Engineer: The surface this binder covers on ribonuclease VapC, from Alphaproteobacteria, consists of helices and adjoining loops, with hydrophobic side chains lying among charged ones. The binder is a helical minibinder of 78 residues.

The target sequence: MIAADTSAVLHFLHGFDGPSRPAVRQALRDERLVLPPLVLTELLSAPSPESDLDGLLAAAPLVPVIDGYWERAALNRRALAMRGLKARLADALIAQSCIDAGIPLISGDPDFRHFAAHCGLKLAQ

The starting binder: MLSREEFRERFKKAYAKASPEEKEFLDNLKEFYGDNALEIKYMRLKKVIDANPEDKSDLFEVLREKLAVVEALMEKIK

Computed backbone of the complex, before any changes:
Amino acid sequence: MIAADTSAVLHFLHGFDGPSRPAVRQALRDERLVLPPLVLTELLSAPSPESDLDGLLAAAPLVPVIDGYWERAALNRRALAMRGLKARLADALIAQSCIDAGIPLISGDPDFRHFAAHCGLKLAQ
Amino acid sequence: MLSREEFRERFKKAYAKASPEEKEFLDNLKEFYGDNALEIKYMRLKKVIDANPEDKSDLFEVLREKLAVVEALMEKIK
Repeated sequence: MIAADTSAVLHFLHGFDGPSRPAVRQALRDERLVLPPLVLTELLSAPSPESDLDGLLAAAPLVPVIDGYWERAALNRRALAMRGLKARLADALIAQSCIDAGIPLISGDPDFRHFAAHCGLKLAQ
Repeated sequence: MLSREEFRERFKKAYAKASPEEKEFLDNLKEFYGDNALEIKYMRLKKVIDANPEDKSDLFEVLREKLAVVEALMEKIK
């Protein structure tokens, strides 16, 4: 199983060139793609809603929220902040879905490197 | 309506007749959908594809490919 963040999903949906497009496509084709729940929130809350969201959800399930998810995300975010590292709340919640499930994340956002270095996040490539 | 046991036997039958690639697909599918995974995926893909017959996007290209795999597996258990 492999997850994708919001920008990686949008790059695939909109056909933007880059490594996210083929990575998301292949994971989706192989029935390996899962979505962090916060990614759904971000896609639904966009000012121009994605017309393809029903199709995406037919193909990719949500990562479950398990006991302690919110507390672990908060502790990981605080740990990075105490190191002086950028840790947006949304990124902490996306990272935590992947950490809890033990699965890698497809993302082009360099801020996830801090979660990989210190919080046990696995990055896809 | 099929019973839980009937769904399990249908999945096992499809799995036994599946190619190595199809087995990998079924393993991934069952992780999230359980014993009725094949039927759930069929119904979800069919509904969305039938509602969007002219969509030629990368997403719908992948959805149609996945539906074809699901249909081939369901044919093996007739």

How do they meet?

Analyst: Every structure and binding effect here is computed, not measured. Binder helix 4 lays L59, V62 and L63 against the target's helices, while its acidic residues pair with target R21, R25 and R29. Binder helix 2 covers the loop around target E31, which forms salt bridges with binder K41 and K66.

Engineer: True or false: compared with the starting binder, F7R/R44A/D55N changes binding very little.

Analyst: False; predicted binding improves. Binder D55, in a loop, puts a negative charge beside target D52, whereas neutral asparagine hydrogen-bonds to it. Binder position 7 has no lasting target contact, and 44 only grazes target A58. Relief of repulsion is a plausible cause, though the changes come together. This variant becomes the incumbent, the design that further changes build on.

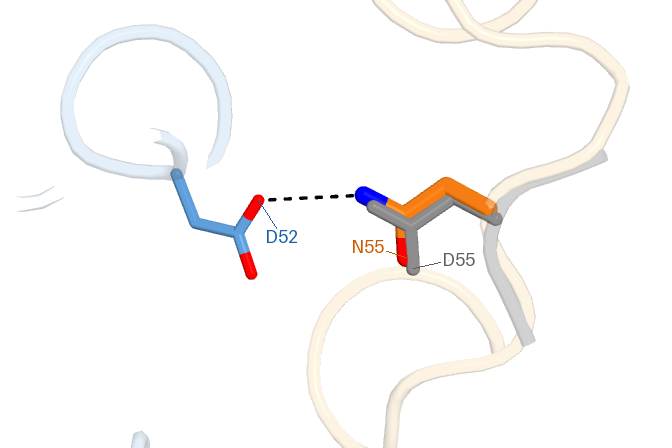
D55N beside target D52, with the old side chain gray, the new one orange and the target's residues blue. Only one of the repeated predictions is pictured each time, with dashes for its possible hydrogen bonds; the discussion ignores those that don't recur across predictions.

Engineer: Does N28D strengthen binding?

Analyst: No, predicted binding gets far weaker. Binder N28, on helix 2, hydrogen-bonds to the backbone of target D30 and rests against target E31. The variant has no reliable placement. Aspartate lacks the amide's hydrogen-bond donor and brings negative charge to an acidic loop, which probably explains the loss.

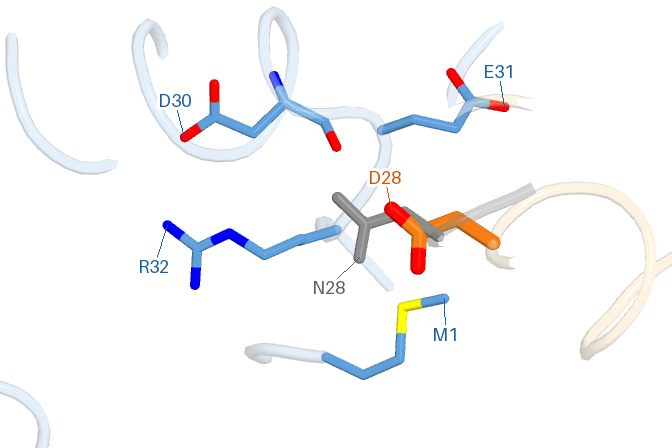
N28D near target M1, D30, E31 and R32.

Engineer: Will the target be bound less tightly after E31R/K41R/A44L?

Analyst: Yes, less tightly, by prediction. Binder position 31 still touches target M1. On helix 3, binder R41 keeps the salt bridge to target E31 and adds a hydrogen bond to target A59's backbone, while binder L44 settles against target A58. However, binder L29 loses contact with target E31. Added contacts need not mean better binding, and the incumbent stays.

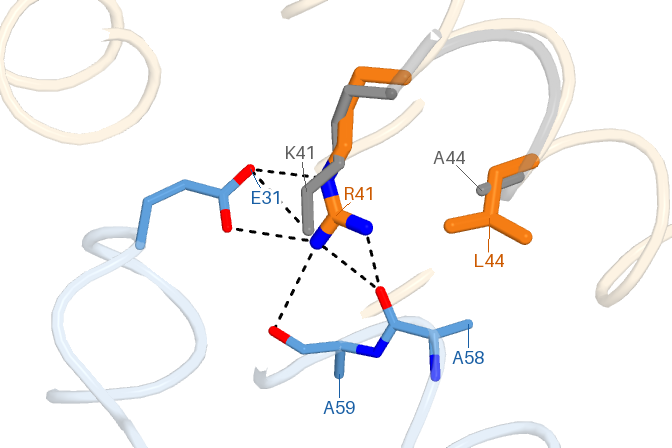
K41R/A44L with target E31, A58 and A59.

Engineer: True or false: F25Y makes little difference to binding.

Analyst: False; computed binding deteriorates sharply. Either ring on helix 2 lies against target E31, and elsewhere binder K66 loses its packing with target R29. The added hydroxyl may be hard to accommodate, but the contacts don't explain so large a drop.

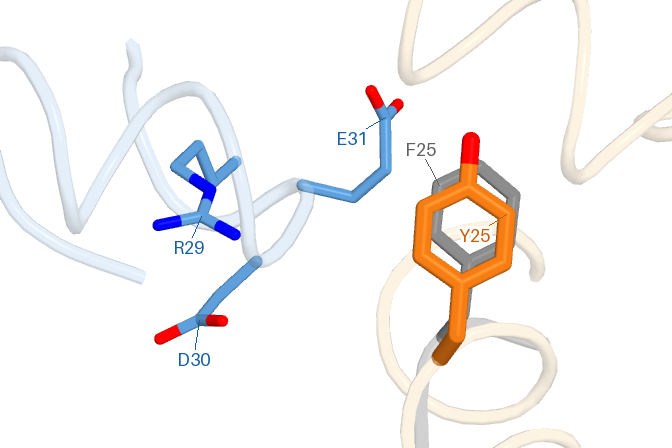
F25Y beside target R29, D30 and E31.

Engineer: Does K47R strengthen the binder's hold?

Analyst: No, predicted binding stays about the same. Neither side chain at this helix 3 position keeps contact with the target, and the positive charge is preserved. The change is not kept.

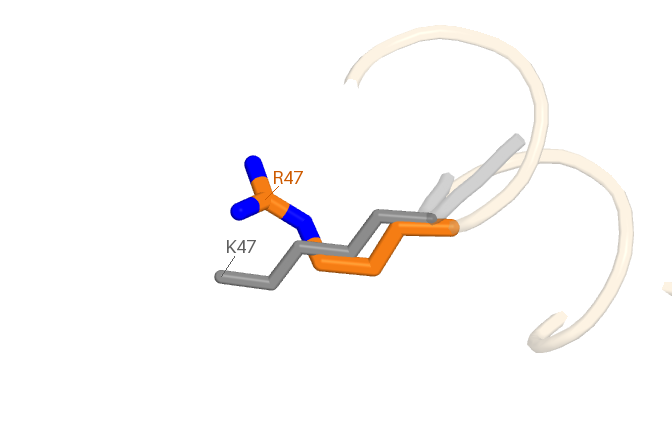
K47R, with no target residue close enough to draw.

Engineer: Will F32S/L59I/K66L loosen binding?

Analyst: Yes, modelled binding is far looser, with no dependable bound arrangement. In the incumbent, binder F32 covers target M1, V34, P61 and P64. Binder L59 nestles among target F12, L13, D52, G55 and L56, and binder K66 bonds to target E31 and the backbone of target L28. Losing the ring, moving the leucine's branch or removing the charge could each contribute.

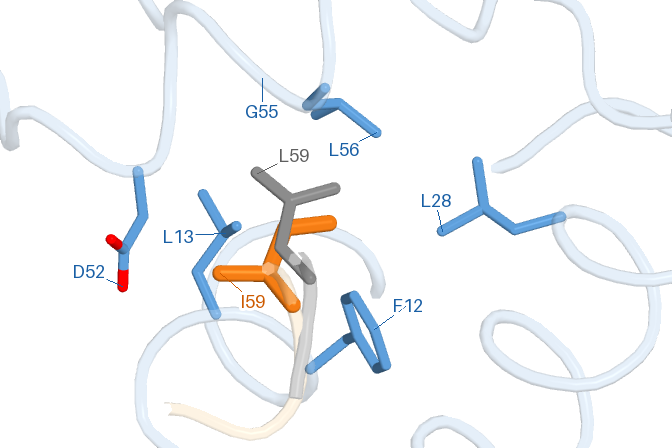
L59I among target F12, L13, L28, D52, G55 and L56.

Engineer: True or false: L29N/L45M/E61N leaves binding much like the incumbent's.

Analyst: False; predicted binding falls steeply. Before the changes, binder L29 leans on target E31, binder L45 brushes target A58, and binder E61 pairs with target R25. The variant cannot be placed with confidence, so its contacts are unknown and no single change takes the blame.

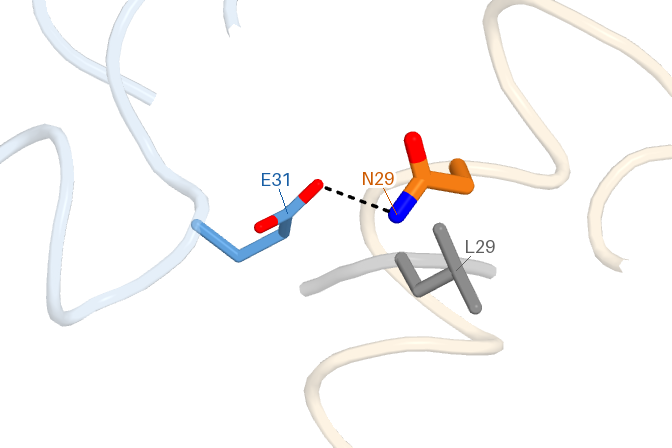
L29N beside target E31.

Engineer: Does D35E make binding stronger?

Analyst: No, it is expected to stay about level. This binder loop residue has no stable target contact with either acid. Binder K66 stops packing against target R29, apparently at little cost, and the incumbent stands.

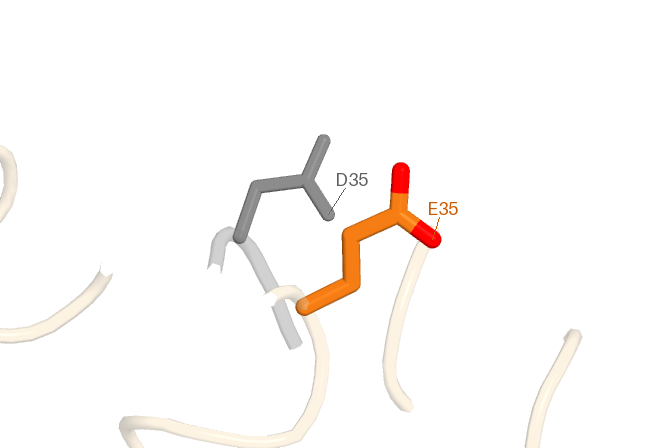
D35E, with no target residue near enough to show.

Engineer: Will the target be held less tightly after D58W/F60R/E65D?

Analyst: Yes, far less tightly in the prediction. All three sit on helix 4. Binder W58 touches target F12 and G15 but gives up aspartate's salt bridge to target R21. The shorter binder D65 keeps target R29 but loses target R25. Binder R60 gains salt bridges to target D52 and D54, which seemingly cannot offset the combined cost.

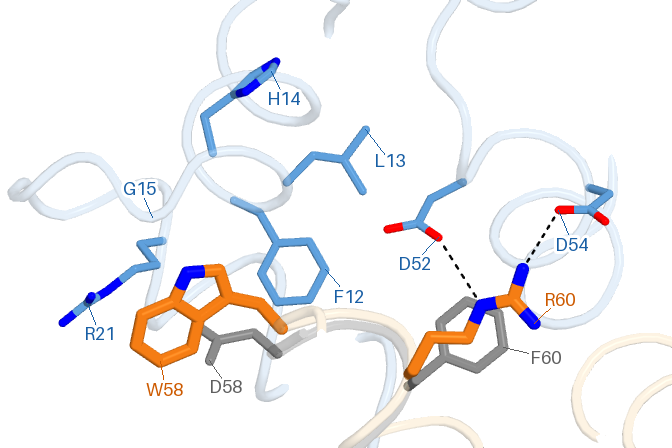
D58W/F60R with target F12, G15, R21, D52 and D54.

Engineer: True or false: E31A/N55D/K66R hardly alters binding.

Analyst: False; modelled binding deteriorates. Binder A31 retains only a light touch on target M1, while binder R66 keeps lysine's partners and adds a hydrogen bond to target A59's backbone. N55D trades the hydrogen bond to target D52 for like charges again. That fits the earlier inference about repulsion without isolating it.

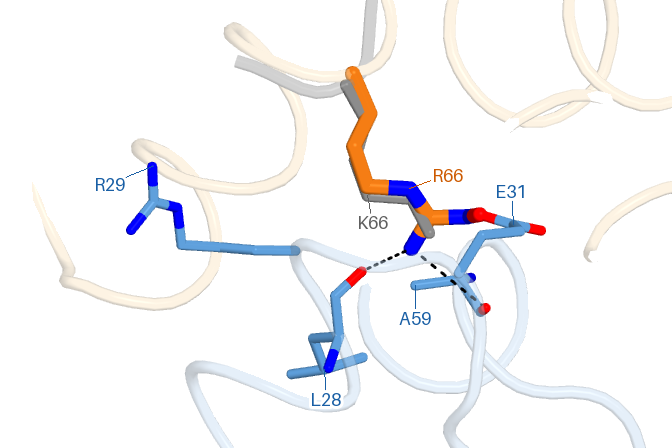
K66R among target L28, R29, E31 and A59.

Engineer: Does F60Y strengthen binding?

Analyst: Yes, it strengthens predicted binding, and this variant becomes the incumbent. Both rings on helix 4 only skim target D52 and G55. A hydroxyl might suit this polar edge, but no new contact accounts for the gain.

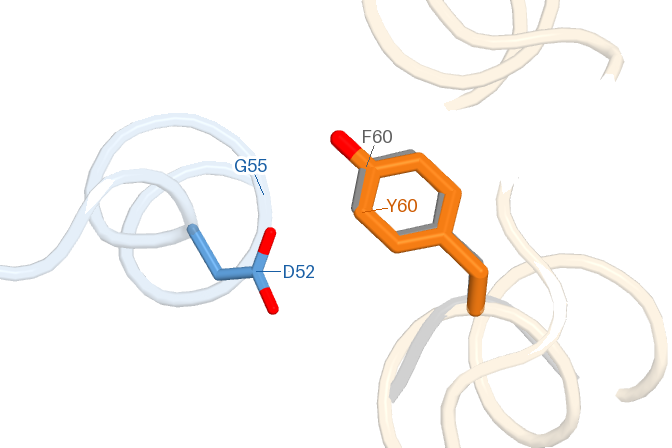
F60Y near target D52 and G55.

Engineer: Will binding be weaker after L29V/E31M/A44G?

Analyst: Yes, it is predicted to be weaker. The changed positions keep their respective contacts with target E31, M1 and, faintly, A58. The losses lie elsewhere: binder F32 leaves target P64, binder Y33 leaves target P61, and binder E65 loses its bridge to target R25. Valine and glycine favor helices less than the residues they replace, so the binder may shift.

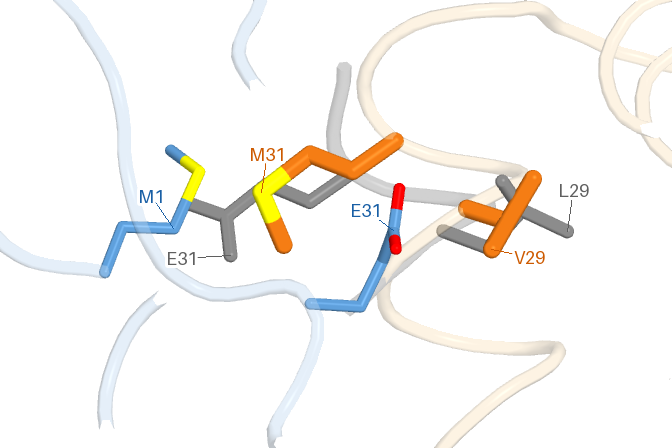
L29V/E31M beside target M1 and E31.

Engineer: True or false: N28L/E61L/E65R changes binding very little.

Analyst: False; computed binding is far worse, and no trustworthy complex emerges. Leucine cannot make binder N28's hydrogen bond to target D30. The other changes remove acids paired with target R25 and R29 and put a positive charge in that neighborhood. Any of these could hurt.

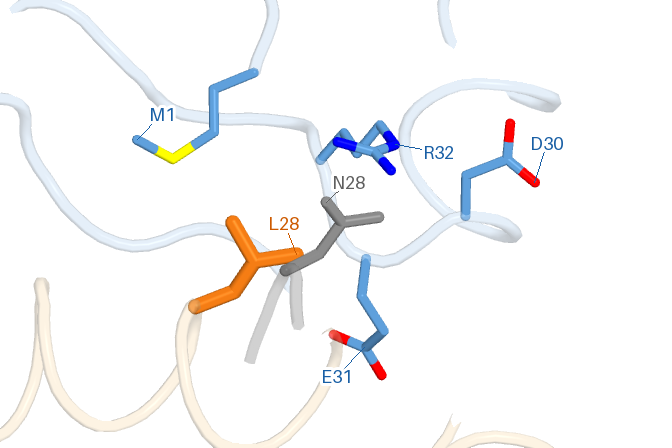
N28L near target M1, D30, E31 and R32.

Engineer: Does F32R tighten binding?

Analyst: No, predicted binding gets weaker. The arginine on helix 2 gains a salt bridge to target E31 and hydrogen bonds to the backbones of target E31, L33 and A59. It gives up the ring's contacts with target V34 and P64, while binder K66 loses packing against target R29 and A59. The new polar bonds may not repay those losses.

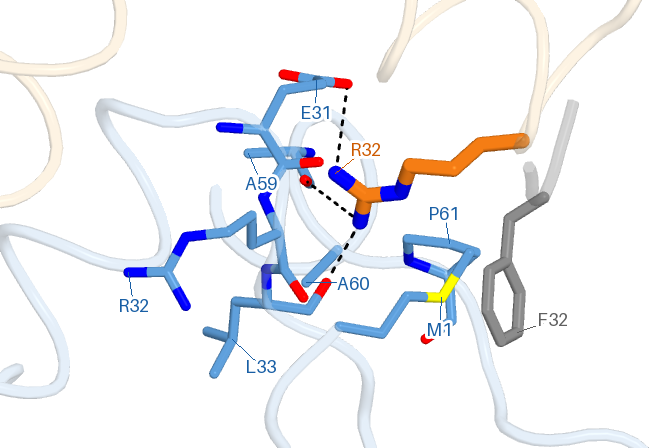
F32R with target M1, E31, R32, L33, A59 and P61.

Engineer: Will the target be bound less tightly after F32R/E61K/L73F?

Analyst: No, far more tightly by prediction, making this the incumbent. Binder R32 again replaces the ring's broad packing with a bridge to target E31 and bonds to the backbones of target E31 and L33. On helix 4, E61K forfeits the bridge to target R25, and position 73 has no lasting target contact either way. Binder Y60 now rests on target G55, and binder E24 meets target D30 despite their like charges. Since F32R alone does worse, E61K, L73F or both must matter, though the contacts don't show how.

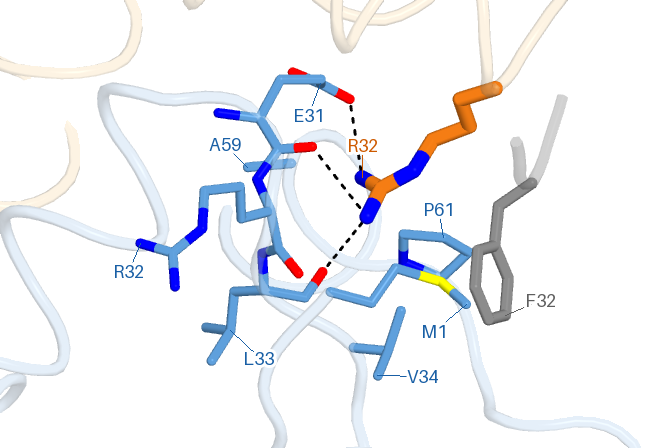
F32R with target M1, E31, L33, V34, A59 and P61.

Engineer: True or false: V62A has little effect on binding.

Analyst: False; predicted binding declines. Binder V62, on helix 4, fits against target R25, L28 and R29, whereas alanine scarcely reaches the latter two. Valine's extra methyl groups probably fill space between the leucine and the arginines' hydrocarbon stems.

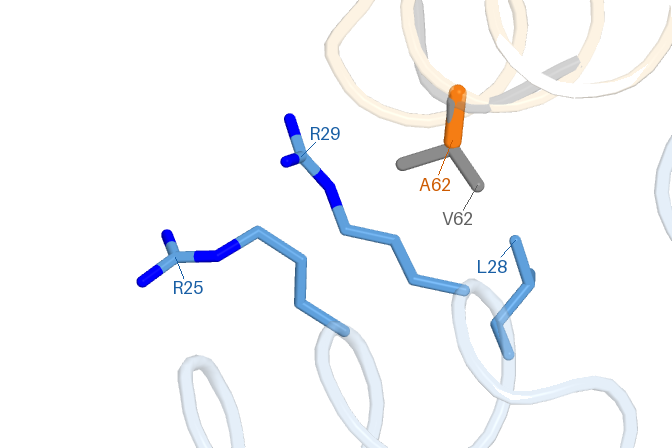
V62A facing target R25, L28 and R29.

Engineer: Does F25I/V48A/V62S strengthen binding?

Analyst: No, modelled binding gets much weaker. Binder position 25 moves its contact from target E31 to target D30. On helix 3, binder V48 sits against target D54, G55 and A58, which alanine only grazes. Binder S62, like alanine there, loses most of valine's contact. Reduced packing is a likely cause, though each change's share is unknown.

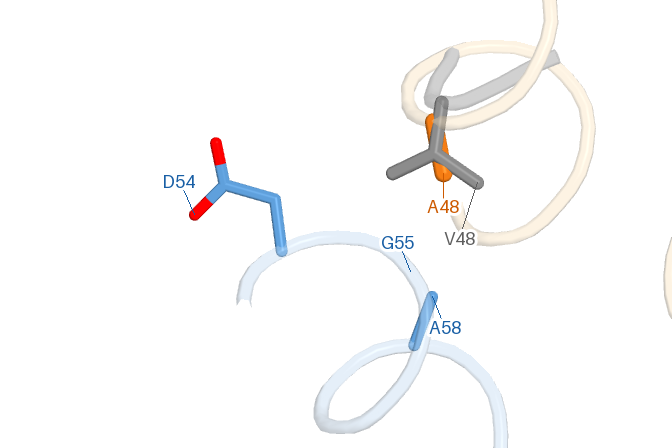
V48A beside target D54, G55 and A58.

Engineer: Which design is best overall?

Analyst: The one carrying F7R/F32R/R44A/D55N/F60Y/E61K/L73F. It is predicted to bind far better than the start, with a confidently modelled interface.

Its sequence: MLSREERRERFKKAYAKASPEEKEFLDNLKERYGDNALEIKYMALKKVIDANPENKSDLYKVLREKLAVVEAFMEKIK

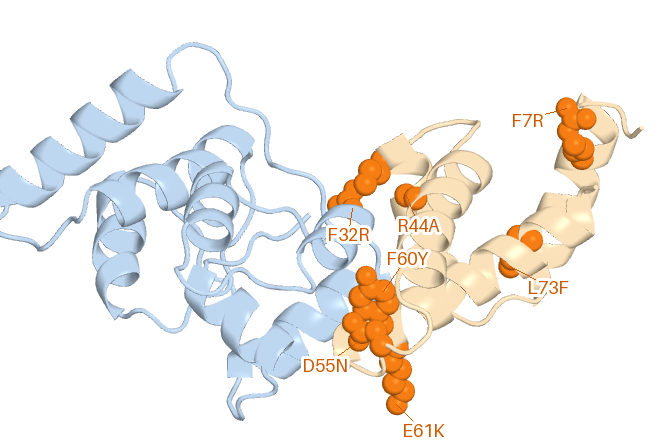
The whole final complex, with the target pale blue, the binder pale orange and side chains that differ from the start as orange spheres.

Engineer: What does this target want from a binder?

Analyst: The predictions favor hydrophobic side chains against the target's helices, at binder V48, L59, V62 and L63, with the clearest evidence for V62. At neighboring binder position 60, they prefer tyrosine to phenylalanine.

Around target D30 and E31, they favor hydrogen-bond donors and positive charges, namely binder N28, K41 and K66, alongside packing from binder F25 and L29. Binder R32 joins that group, but is favored only in the company of E61K/L73F. Binder D58 and E65 supply acids for target R21 and R29, while an acid at binder 61 is dispensable in the final design. Neutral binder N55 appears to suit target D52.

The predictions argue against an acid at binder 28 and probably 55, against tyrosine at binder 25, and against shrinking binder V62.